# Side-chain edits in a minibinder against a bacterial CHRD domain-containing protein

The binder covers two kinds of surface on its target, a bacterial CHRD domain-containing protein: a face of β-strands with adjoining loops, and a leucine-rich helix near the C-terminus. All structures and binding outcomes described here are computed predictions, and none comes from an experiment.

Target sequence: MKTSTIPVMAAALLAAGSASAAPASYYASLTGAAEATPNDSHGIGSSVVTFDLTAHVLTVDLSFVGLEGLSTASHIHCCTTTPGTGAAIVATETPTFTSFPTGVTGGIYSMMYNTLLPGSWNPAFIAANGGSVASAEAAFSAGLATGSAYLNIHSTEYPAGEIRGFLAPVPEPGQWGMLLMGLPVLLALARRRH

Starting binder sequence: DDDDDFEILRQLFISLTRLKAPLKAARGSSRSLRKFIKRLLKAAQRLIKFLKRKHKHNRRLQQDLDVIMRIVDEIRDILDD

Structure prediction before any mutation:
């Protein structure tokens, strides 16, 4: 096994490299059990959100299946007082993400937002966080980093939210990281059933 | 048995959606890794088709499996870039 002989120097080099790294990415698994008012929806979602504070670009990739109701809106909410729990106001565009698929039980969504535009934000979120786009960006970035922001999907059955998940940092991709995903094991088990 | 198939659908959805971000970040990944993932996608596609045949009268499940098939196609597109 590899052992670092000078871990302090290695940590310093990684920190310097991180200053030039790609935008931060966050992952959420959306379930009804995770909603602020938990529910037994069979819907599930998966999202990767990337926020580049230097380029002022927020990207939202979201997939979902099996909603009990028909979709009506989706947002990112920020920022809960306790990471991973509680409720917060809508941070992102209202009434919903631009072009979010509504009237469906499942779908795929991908969008990029210019976060310098006030229209990318809920005005109430800007007001609650210093009154400027810049202070809203800083608050949102901090909320993502601390696990205090969540993404949800509202539906006709659950107007306050059917499924949600808190956004957590995604580790940098690596060869061993992809091998640890459960797909090969799942496919092997499913094949045995045939 | 049908509960088992719903759980397989959930796990397939989760596993496939988790692949997208790492694969985008690892563009130019090794040829052997891309081949391995393409084989996994073929196996996933066969499982999706099997579940669609088994549950051909379940309209909601058909719609969910169609979304998952679109995710397979998206990952294939990432690999071809």
């Amino acid at each position: 096994m590899k052992t670092s002989t000078i871990p302090v120097m290695a940590a310093a080099l990684l920190a310097a490299g991180s200053a030039s790294a790609a935008p931060a990415s966050y992952y959420a698994s959306l379930t009804g059990a995770a909603e602020a008012t938990p529910n037994d929806s069979h819907g599930i979602g998966s999202s990767v959100v990337t926020f580049d504070l230097t380029a002022h670009v927020l990207t939202v990739d979201l997939s979902f299946v099996g909603l009990e109701g028909l979709s009506t809106a989706s947002h990112i909410h920020c920022c809960t007082t306790t990471p991973g729990t509680g409720a917060a106001i809508v941070a992102t565009e209202t009434p919903t993400f631009t072009s979010f698929p509504t009237g469906v039980t499942g779908g795929i969504y991908s969008m990029m937002y210019n976060t310098l535009l006030p229209g990318s934000w809920n005005p109430a979120f800007i007001a609650a966080n210093g009154g400027s786009v810049a202070s809203a960006e800083a608050a949102f970035s901090a909320g993502l980093a601390t696990g205090s922001a969540y993404l949800n999907i509202h539906s006709t059955e659950y107007p306050a939210g059917e499924i949600r998940g808190f956004l957590a940092p995604v580790p940098e991709p690596g060869q061993w990281g992809m091998l640890l995903m459960g797909l090969p094991v799942l496919l092997a088990l499913a094949r045995r059933r045939h | 048995d049908d509960d088992d198939d719903f759980e397989i659908l959930r796990q397939l959805f989760i596993s496939l959606t988790r692949l997208k971000a790492p694969l985008k970040a690892a563009r130019g990944s090794s040829r052997s890794l891309r081949k391995f993932i393409k084989r996994l996608l073929k196996a996933a596609q066969r499982l999706i088709k099997f579940l669609k045949r088994k549950h051909k009268h379940n309209r909601r499940l058909q719609q969910d499996l169609d979304v998952i098939m679109r995710i397979v196609d998206e990952i294939r597109d990432i690999l071809d870039d």

The binder has three helices and 81 residues. Its first helix meets both target surfaces, its second lies along the target helix, and its third crosses the strands and loops around target Val65 and Ile108. Each mutant is built on, and compared with, the current lead, which is initially the starting design.

## L33Q + L40V

L33Q + L40V comes out level with the current lead in the prediction and is not kept. In the binder's second helix, Leu40 touches target Leu183, Pro184 and Leu187, whereas the shorter valine reaches only Leu183. Gln33 gives up a faint contact with target Met178. Neither leucine appears essential.

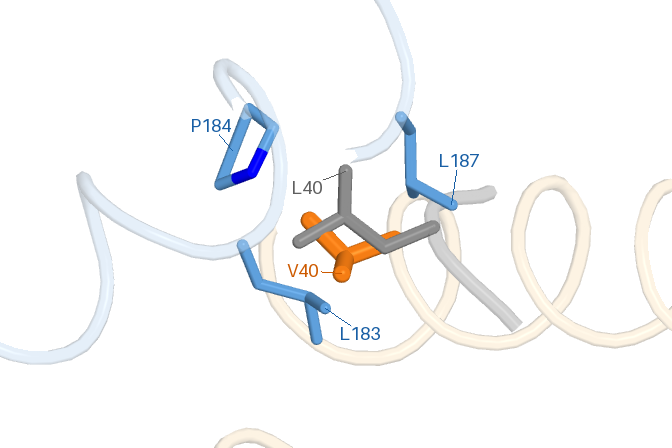
Binder edit L40V beside target Leu183, Pro184 and Leu187, with the old side chain gray, the new one orange and target residues blue. Here and below, any dashes link polar atoms that lie close in one sampled model; the text counts only contacts that most of the models share.

## L16E + F50V

The prediction puts L16E + F50V far behind. Valine at binder position 50 loses the contact that phenylalanine makes with target His194. In the first helix, Glu16 only grazes target Leu183, as leucine does, but brings a charge to a nonpolar neighborhood. Either change could be responsible.

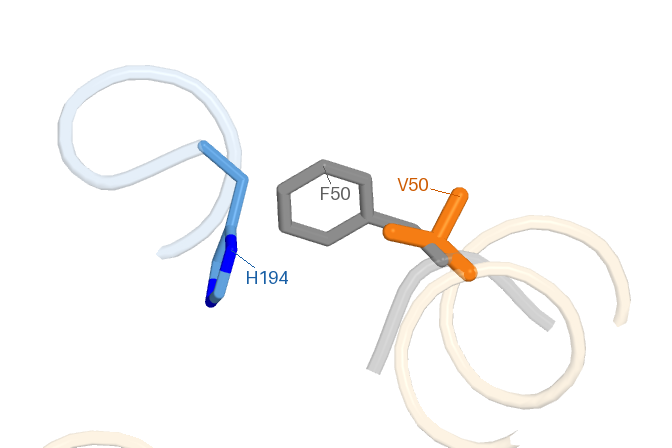
Binder edit F50V near target His194.

## F13H + E74Q

F13H + E74Q also comes out far behind, and the binder shifts on the target. Binder Phe13 lies across target Ile44, Gly45, Ser46, Ser63, Phe64 and Val65. Histidine hydrogen-bonds to Ser63 but lets go of Ser46 and Phe64, and its polar ring may suit this patch less well. Binder Gln74 still touches target Ile108, though without glutamate's charge.

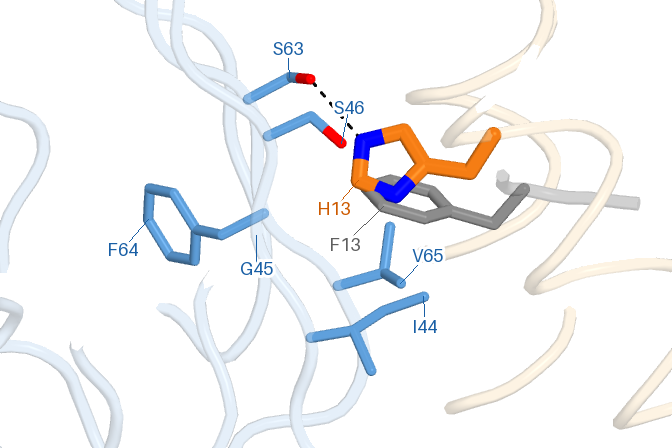
Binder edit F13H over target Ile44, Gly45, Ser46, Ser63, Phe64 and Val65.

## L23F + V67M

With L23F + V67M, the design falls far behind in the prediction. Binder Phe23 loses leucine's contact with target Met178. In the third helix, Met67 meets the same target residues as valine: Val65, Gly106, Gly107 and Ile108. A long, flexible side chain may fit there less snugly, although the contacts do not show it.

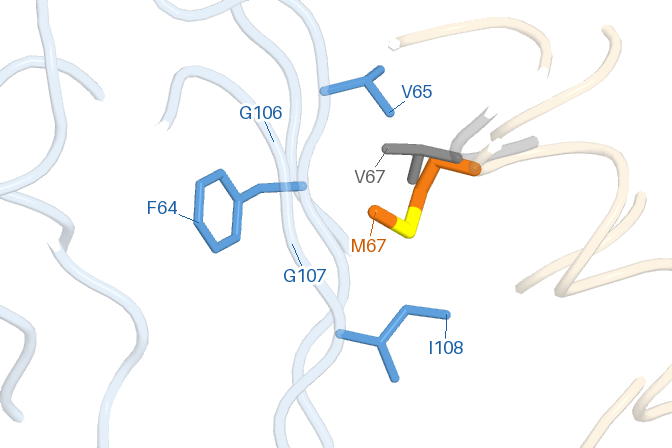
Binder edit V67M beside target Phe64, Val65, Gly106, Gly107 and Ile108.

## L9H + D64E

L9H + D64E comes out behind the current lead. Binder His9 loses leucine's marginal contact with target Val65. Like aspartate, binder Glu64 rests against Val65 and hydrogen-bonds to the backbone of target Gly66. These small differences do not explain the predicted setback.

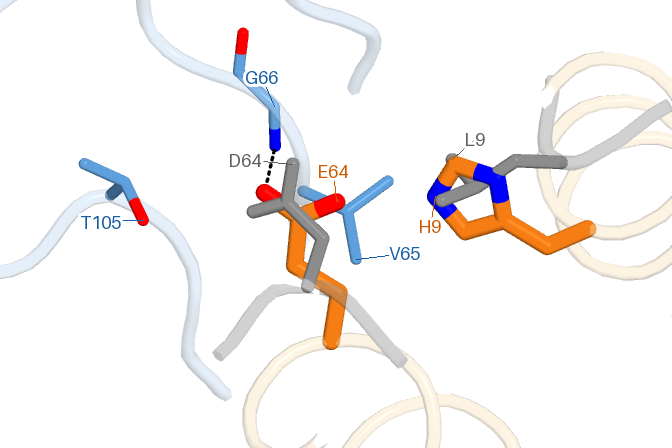
Binder edits D64E and L9H near target Val65, Gly66 and Thr105.

## D4E + R60A + D64E

The prediction places D4E + R60A + D64E behind as well. Binder Glu4 loses aspartate's salt bridge to target Arg193. Binder Ala60 cannot reproduce arginine's salt bridge to target Glu68 or its hydrogen bond to the target Leu67 backbone. Binder Glu64 adds a hydrogen bond to target Thr105, which apparently does not compensate.

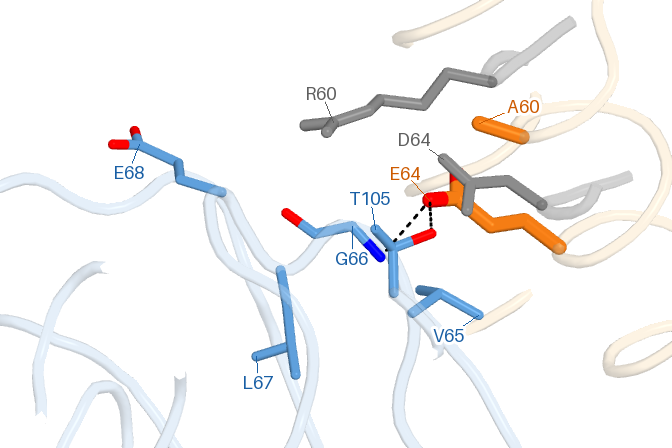
Binder edits D64E and R60A near target Val65, Gly66, Leu67, Glu68 and Thr105.

## F13Q + F36I + A43Y

F13Q + F36I + A43Y comes out behind in the prediction, with a shifted pose. Binder Gln13 trades most of phenylalanine's packing for hydrogen bonds to target Ile44 and Ser63, again suggesting that polar bonds substitute poorly for nonpolar cover. In the second helix, Ile36 only brushes the target, and Tyr43 loses alanine's faint contact with target Leu187.

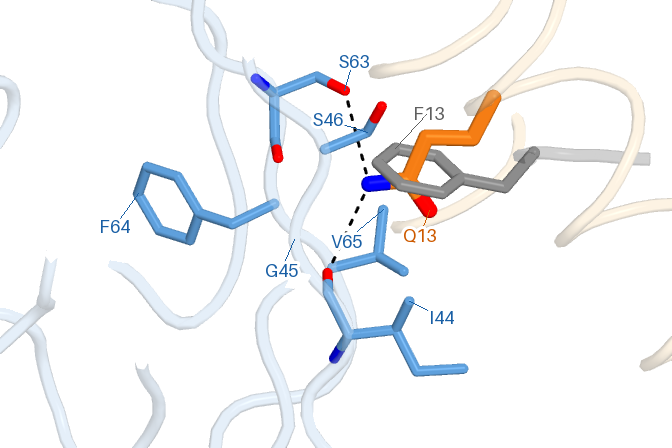
Binder edit F13Q over target Ile44, Gly45, Ser46, Ser63, Phe64 and Val65.

## S15G + F36R

S15G + F36R is predicted to draw level and is not adopted. Binder Gly15 retains little of serine's contact with target Leu183, and binder Arg36 drops phenylalanine's light touch on target Pro184. Neither original side chain seems to contribute much.

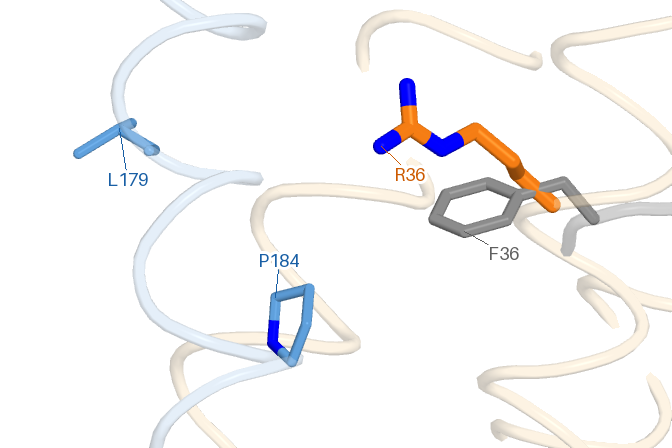
Binder edit F36R near target Leu179 and Pro184.

## S15Q + R18A + A21I

S15Q + R18A + A21I comes out ahead in the prediction and becomes the current lead. All three edits lie in the binder's first helix. Gln15 extends serine's contact with target Leu183 to Gly182 and hydrogen-bonds to the Leu183 backbone. Ala18 gives up arginine's packing and hydrogen bond with target Tyr27 and meets target Leu179 instead.

Binder Ile21 fits against target Tyr27, Val48 and Trp176, where alanine only skims Val48. Better nonpolar contact where the target's strands and helix meet is a plausible cause, but no edit is tested alone.

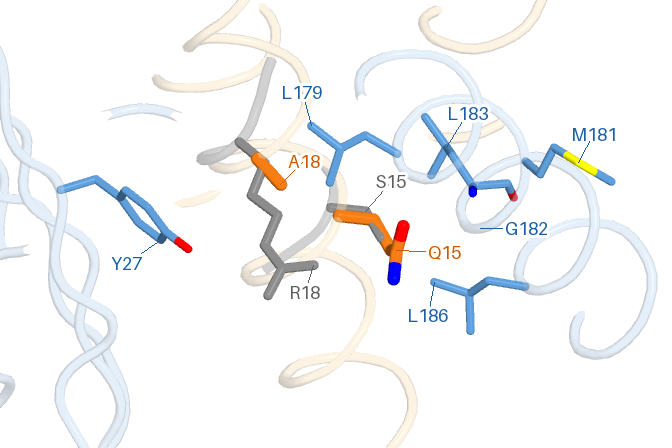
Binder edits S15Q and R18A among target Tyr27, Leu179, Met181, Gly182, Leu183 and Leu186.

## I8F + L16Y + L40M

Against the new lead, I8F + L16Y + L40M comes out far behind. Binder Phe8 and Tyr16 firm up faint contacts, with target Leu186 and Ala190 and with target Leu183, respectively. Binder Met40 keeps target Pro184 but exchanges Leu183 for Leu187, and the salt bridge from binder Asp4 to target Arg193 disappears. Both replacements of binder Leu16 accompany large predicted losses, hinting that leucine fits best there.

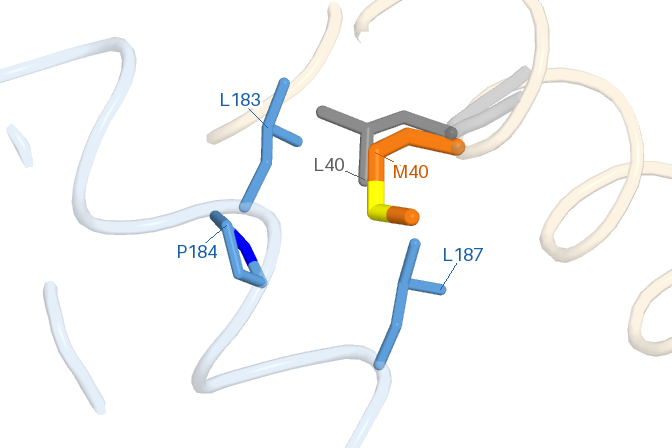
Binder edit L40M beside target Leu183, Pro184 and Leu187.

## D4E + I8Q + V67H

The prediction leaves D4E + I8Q + V67H far behind. Binder Glu4 keeps the salt bridge to target Arg193 this time, and Gln8 settles against that arginine, which isoleucine only grazes. Binder His67 retains target Val65 but loses Gly106, Gly107 and Ile108. A polar ring is probably a poor match for the site that valine fills.

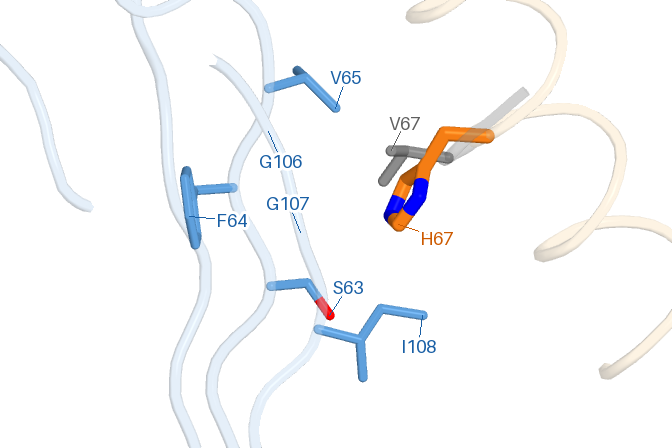
Binder edit V67H beside target Ser63, Phe64, Val65, Gly106, Gly107 and Ile108.

## I8V + V67A

I8V + V67A likewise finishes far behind. Binder Val8, like isoleucine, has only marginal contact with the target helix. Binder Ala67 reaches just target Gly107, leaving Val65, Gly106 and Ile108. Longer, more polar and smaller residues at binder position 67 all accompany large predicted losses, which suggests a need for valine's compact, branched shape, although each comes with other edits.

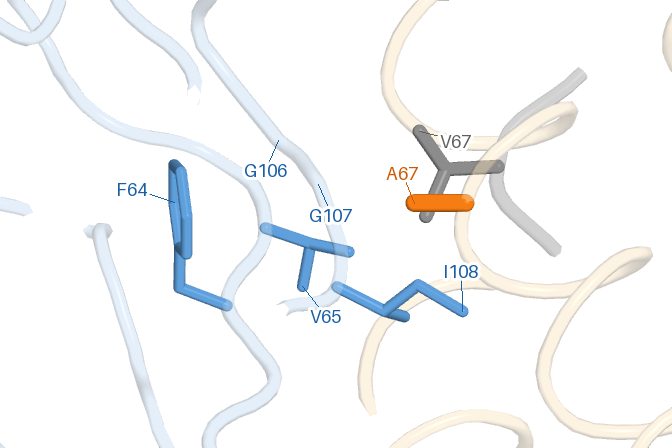
Binder edit V67A beside target Phe64, Val65, Gly106, Gly107 and Ile108.

## R10A + R70I + I71M

For R10A + R70I + I71M, the predicted result is far behind the current lead. Binder Ala10 loses most of arginine's contact with target Ile44. In the third helix, Ile70 still meets target Ile108, and Met71 remains peripheral. Uncovering Ile44 may matter, as may removing two positive charges, but the effects cannot be separated.

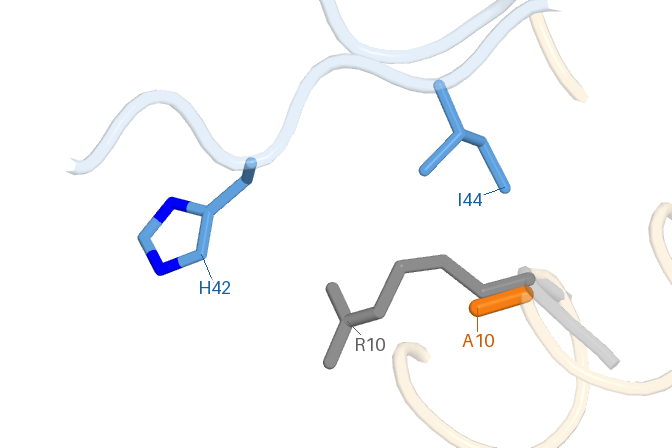
Binder edit R10A near target His42 and Ile44.

## Q11L + F13L + I21M

Q11L + F13L + I21M ties with the current lead in the prediction and is not retained. Binder Leu11 preserves glutamine's contact with target Leu186, while Met21 keeps target Val48 and swaps Tyr27 and Trp176 for Thr50 and Asp61. Binder Leu13 loses target Ser46 and Phe64, as histidine does, yet still covers Ile44, Gly45, Ser63 and Val65. Nonpolar character may therefore matter more here than an aromatic ring.

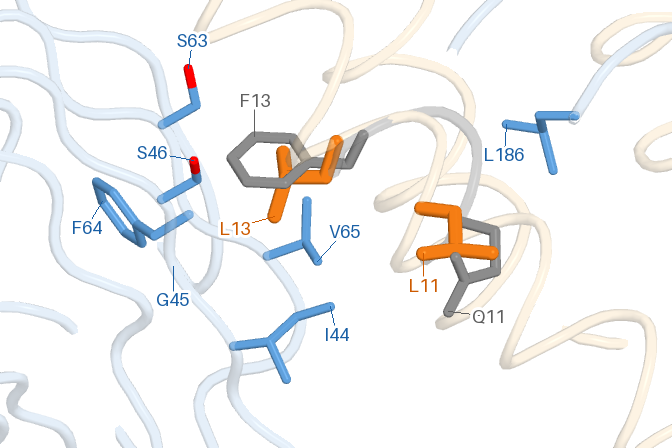
Binder edits F13L and Q11L near target Ile44, Gly45, Ser46, Ser63, Phe64, Val65 and Leu186.

## L40Q + R70K

L40Q + R70K comes out neither ahead nor behind, so the lead stands. Binder Gln40 keeps leucine's contacts with target Leu183 and Pro184, and binder Lys70 keeps arginine's contact with target Ile108. Position 40 thus appears to accept a polar side chain, while lysine conserves both charge and a long hydrocarbon stem.

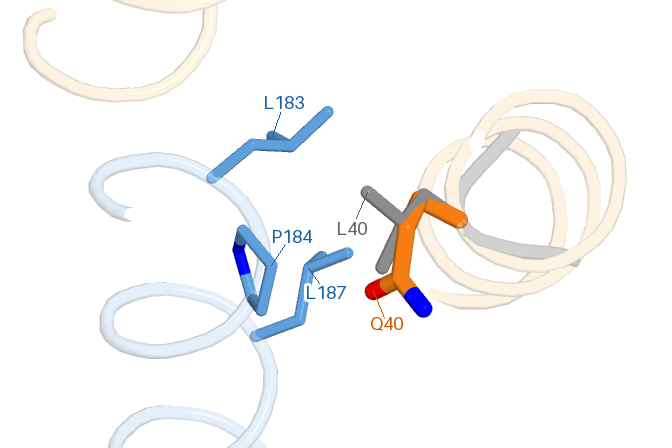
Binder edit L40Q beside target Leu183, Pro184 and Leu187.

## I8Y + R60Y

The prediction has I8Y + R60Y on a par with the current lead, which stays. Binder Tyr8 turns isoleucine's faint contacts with target Leu186, Ala190 and Arg193 into firm ones, without overall benefit. Binder Tyr60 replaces a hydrogen bond to the target Leu67 backbone with packing against target Leu70 and Thr105. This tolerance suggests that the earlier losses with position 8 edits may stem from their partners.

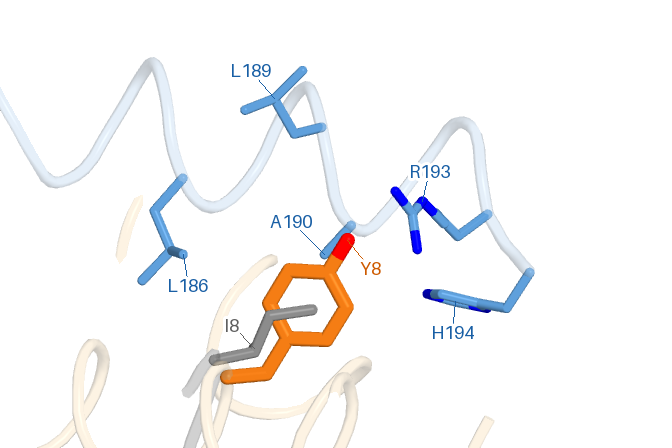
Binder edit I8Y beside target Leu186, Leu189, Ala190, Arg193 and His194.

## F13W + E74R

F13W + E74R comes out far behind in the prediction. Binder Trp13 keeps phenylalanine's contacts except target Ser46, while binder Arg74 leaves target Ile108 for a salt bridge with target Asp61. Tryptophan may be too bulky. However, both large losses involving position 13 also remove binder Glu74, so that residue could matter too.

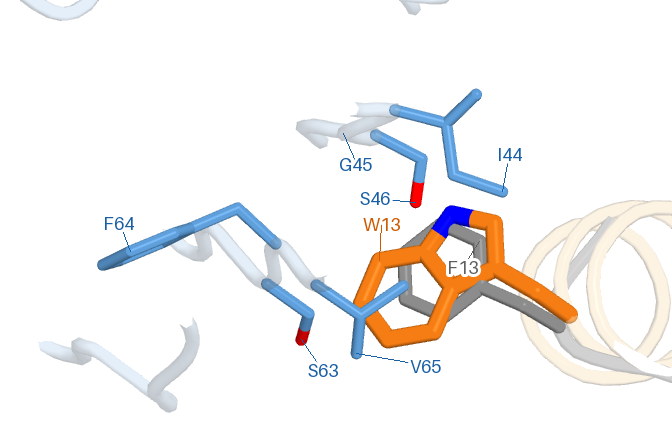
Binder edit F13W over target Ile44, Gly45, Ser46, Ser63, Phe64 and Val65.

## A26L + Q63D

A26L + Q63D moves ahead in the prediction and is carried forward. At the end of the binder's first helix, Leu26 reaches target Leu180, where alanine has no lasting contact. Binder Asp63 drops glutamine's faint contact with target Thr105. Elsewhere, binder Leu16 closes on target Leu183, Ala25 meets target Trp176, and Ile21 moves from target Val48 and Trp176 toward Pro171. Extended nonpolar cover of the target helix is the likelier explanation, though the aspartate could contribute indirectly.

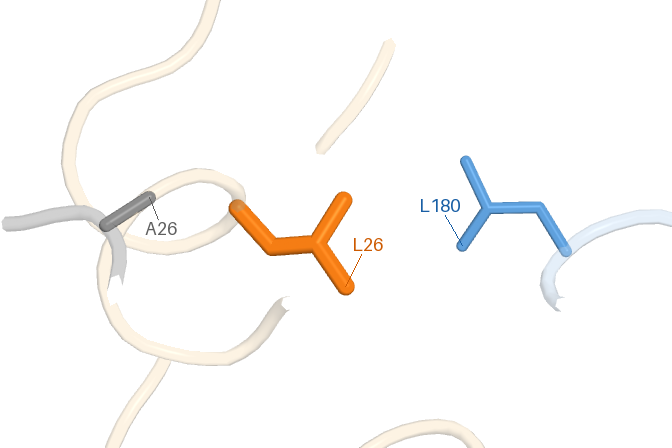
Binder edit A26L beside target Leu180, with the old binder laid onto the new pose.

## The final design

The best design carries S15Q + R18A + A21I + A26L + Q63D. It comes out ahead of the starting binder in the prediction, with a confidently modelled interface.

Final binder sequence: DDDDDFEILRQLFIQLTALKIPLKALRGSSRSLRKFIKRLLKAAQRLIKFLKRKHKHNRRLQDDLDVIMRIVDEIRDILDD

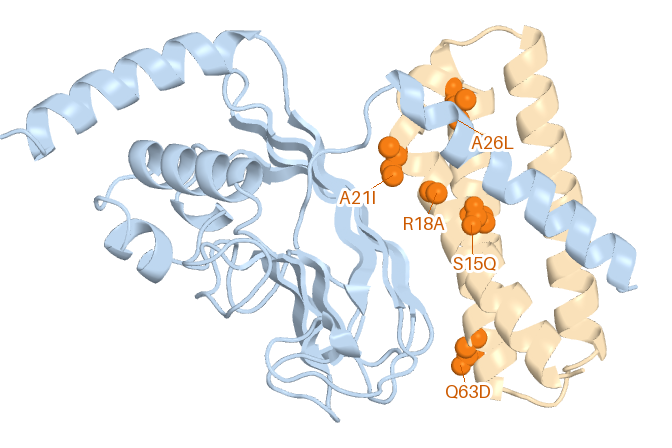
The whole final complex, with the target pale blue, the binder pale orange and side chains that differ from the start as orange spheres.

## What the target wants from a binder

On the target's strands and loops, the predictions favor nonpolar side chains of the right size: phenylalanine or leucine at binder position 13, over target Ile44 and Val65, and valine at binder position 67, against target Val65 and Gly106 to Ile108. Along the target helix and its junction with the strands, they favor binder Gln15, Ala18, Ile21 and Leu26, which cover target Tyr27 and the stretch from Leu179 to Leu183.

Binder Arg10, Leu16, Phe50, Asp64 and Glu74 seem worth keeping, as does the salt bridge from Asp4 to target Arg193. Binder positions 11, 33, 36 and 40 appear more forgiving. The predictions argue against polar residues or tryptophan at binder position 13, methionine, histidine or alanine at 67, and glutamate or tyrosine at 16. Because every mutant combines edits, these preferences are inferences, and an added hydrogen bond or salt bridge does not by itself signal stronger predicted binding.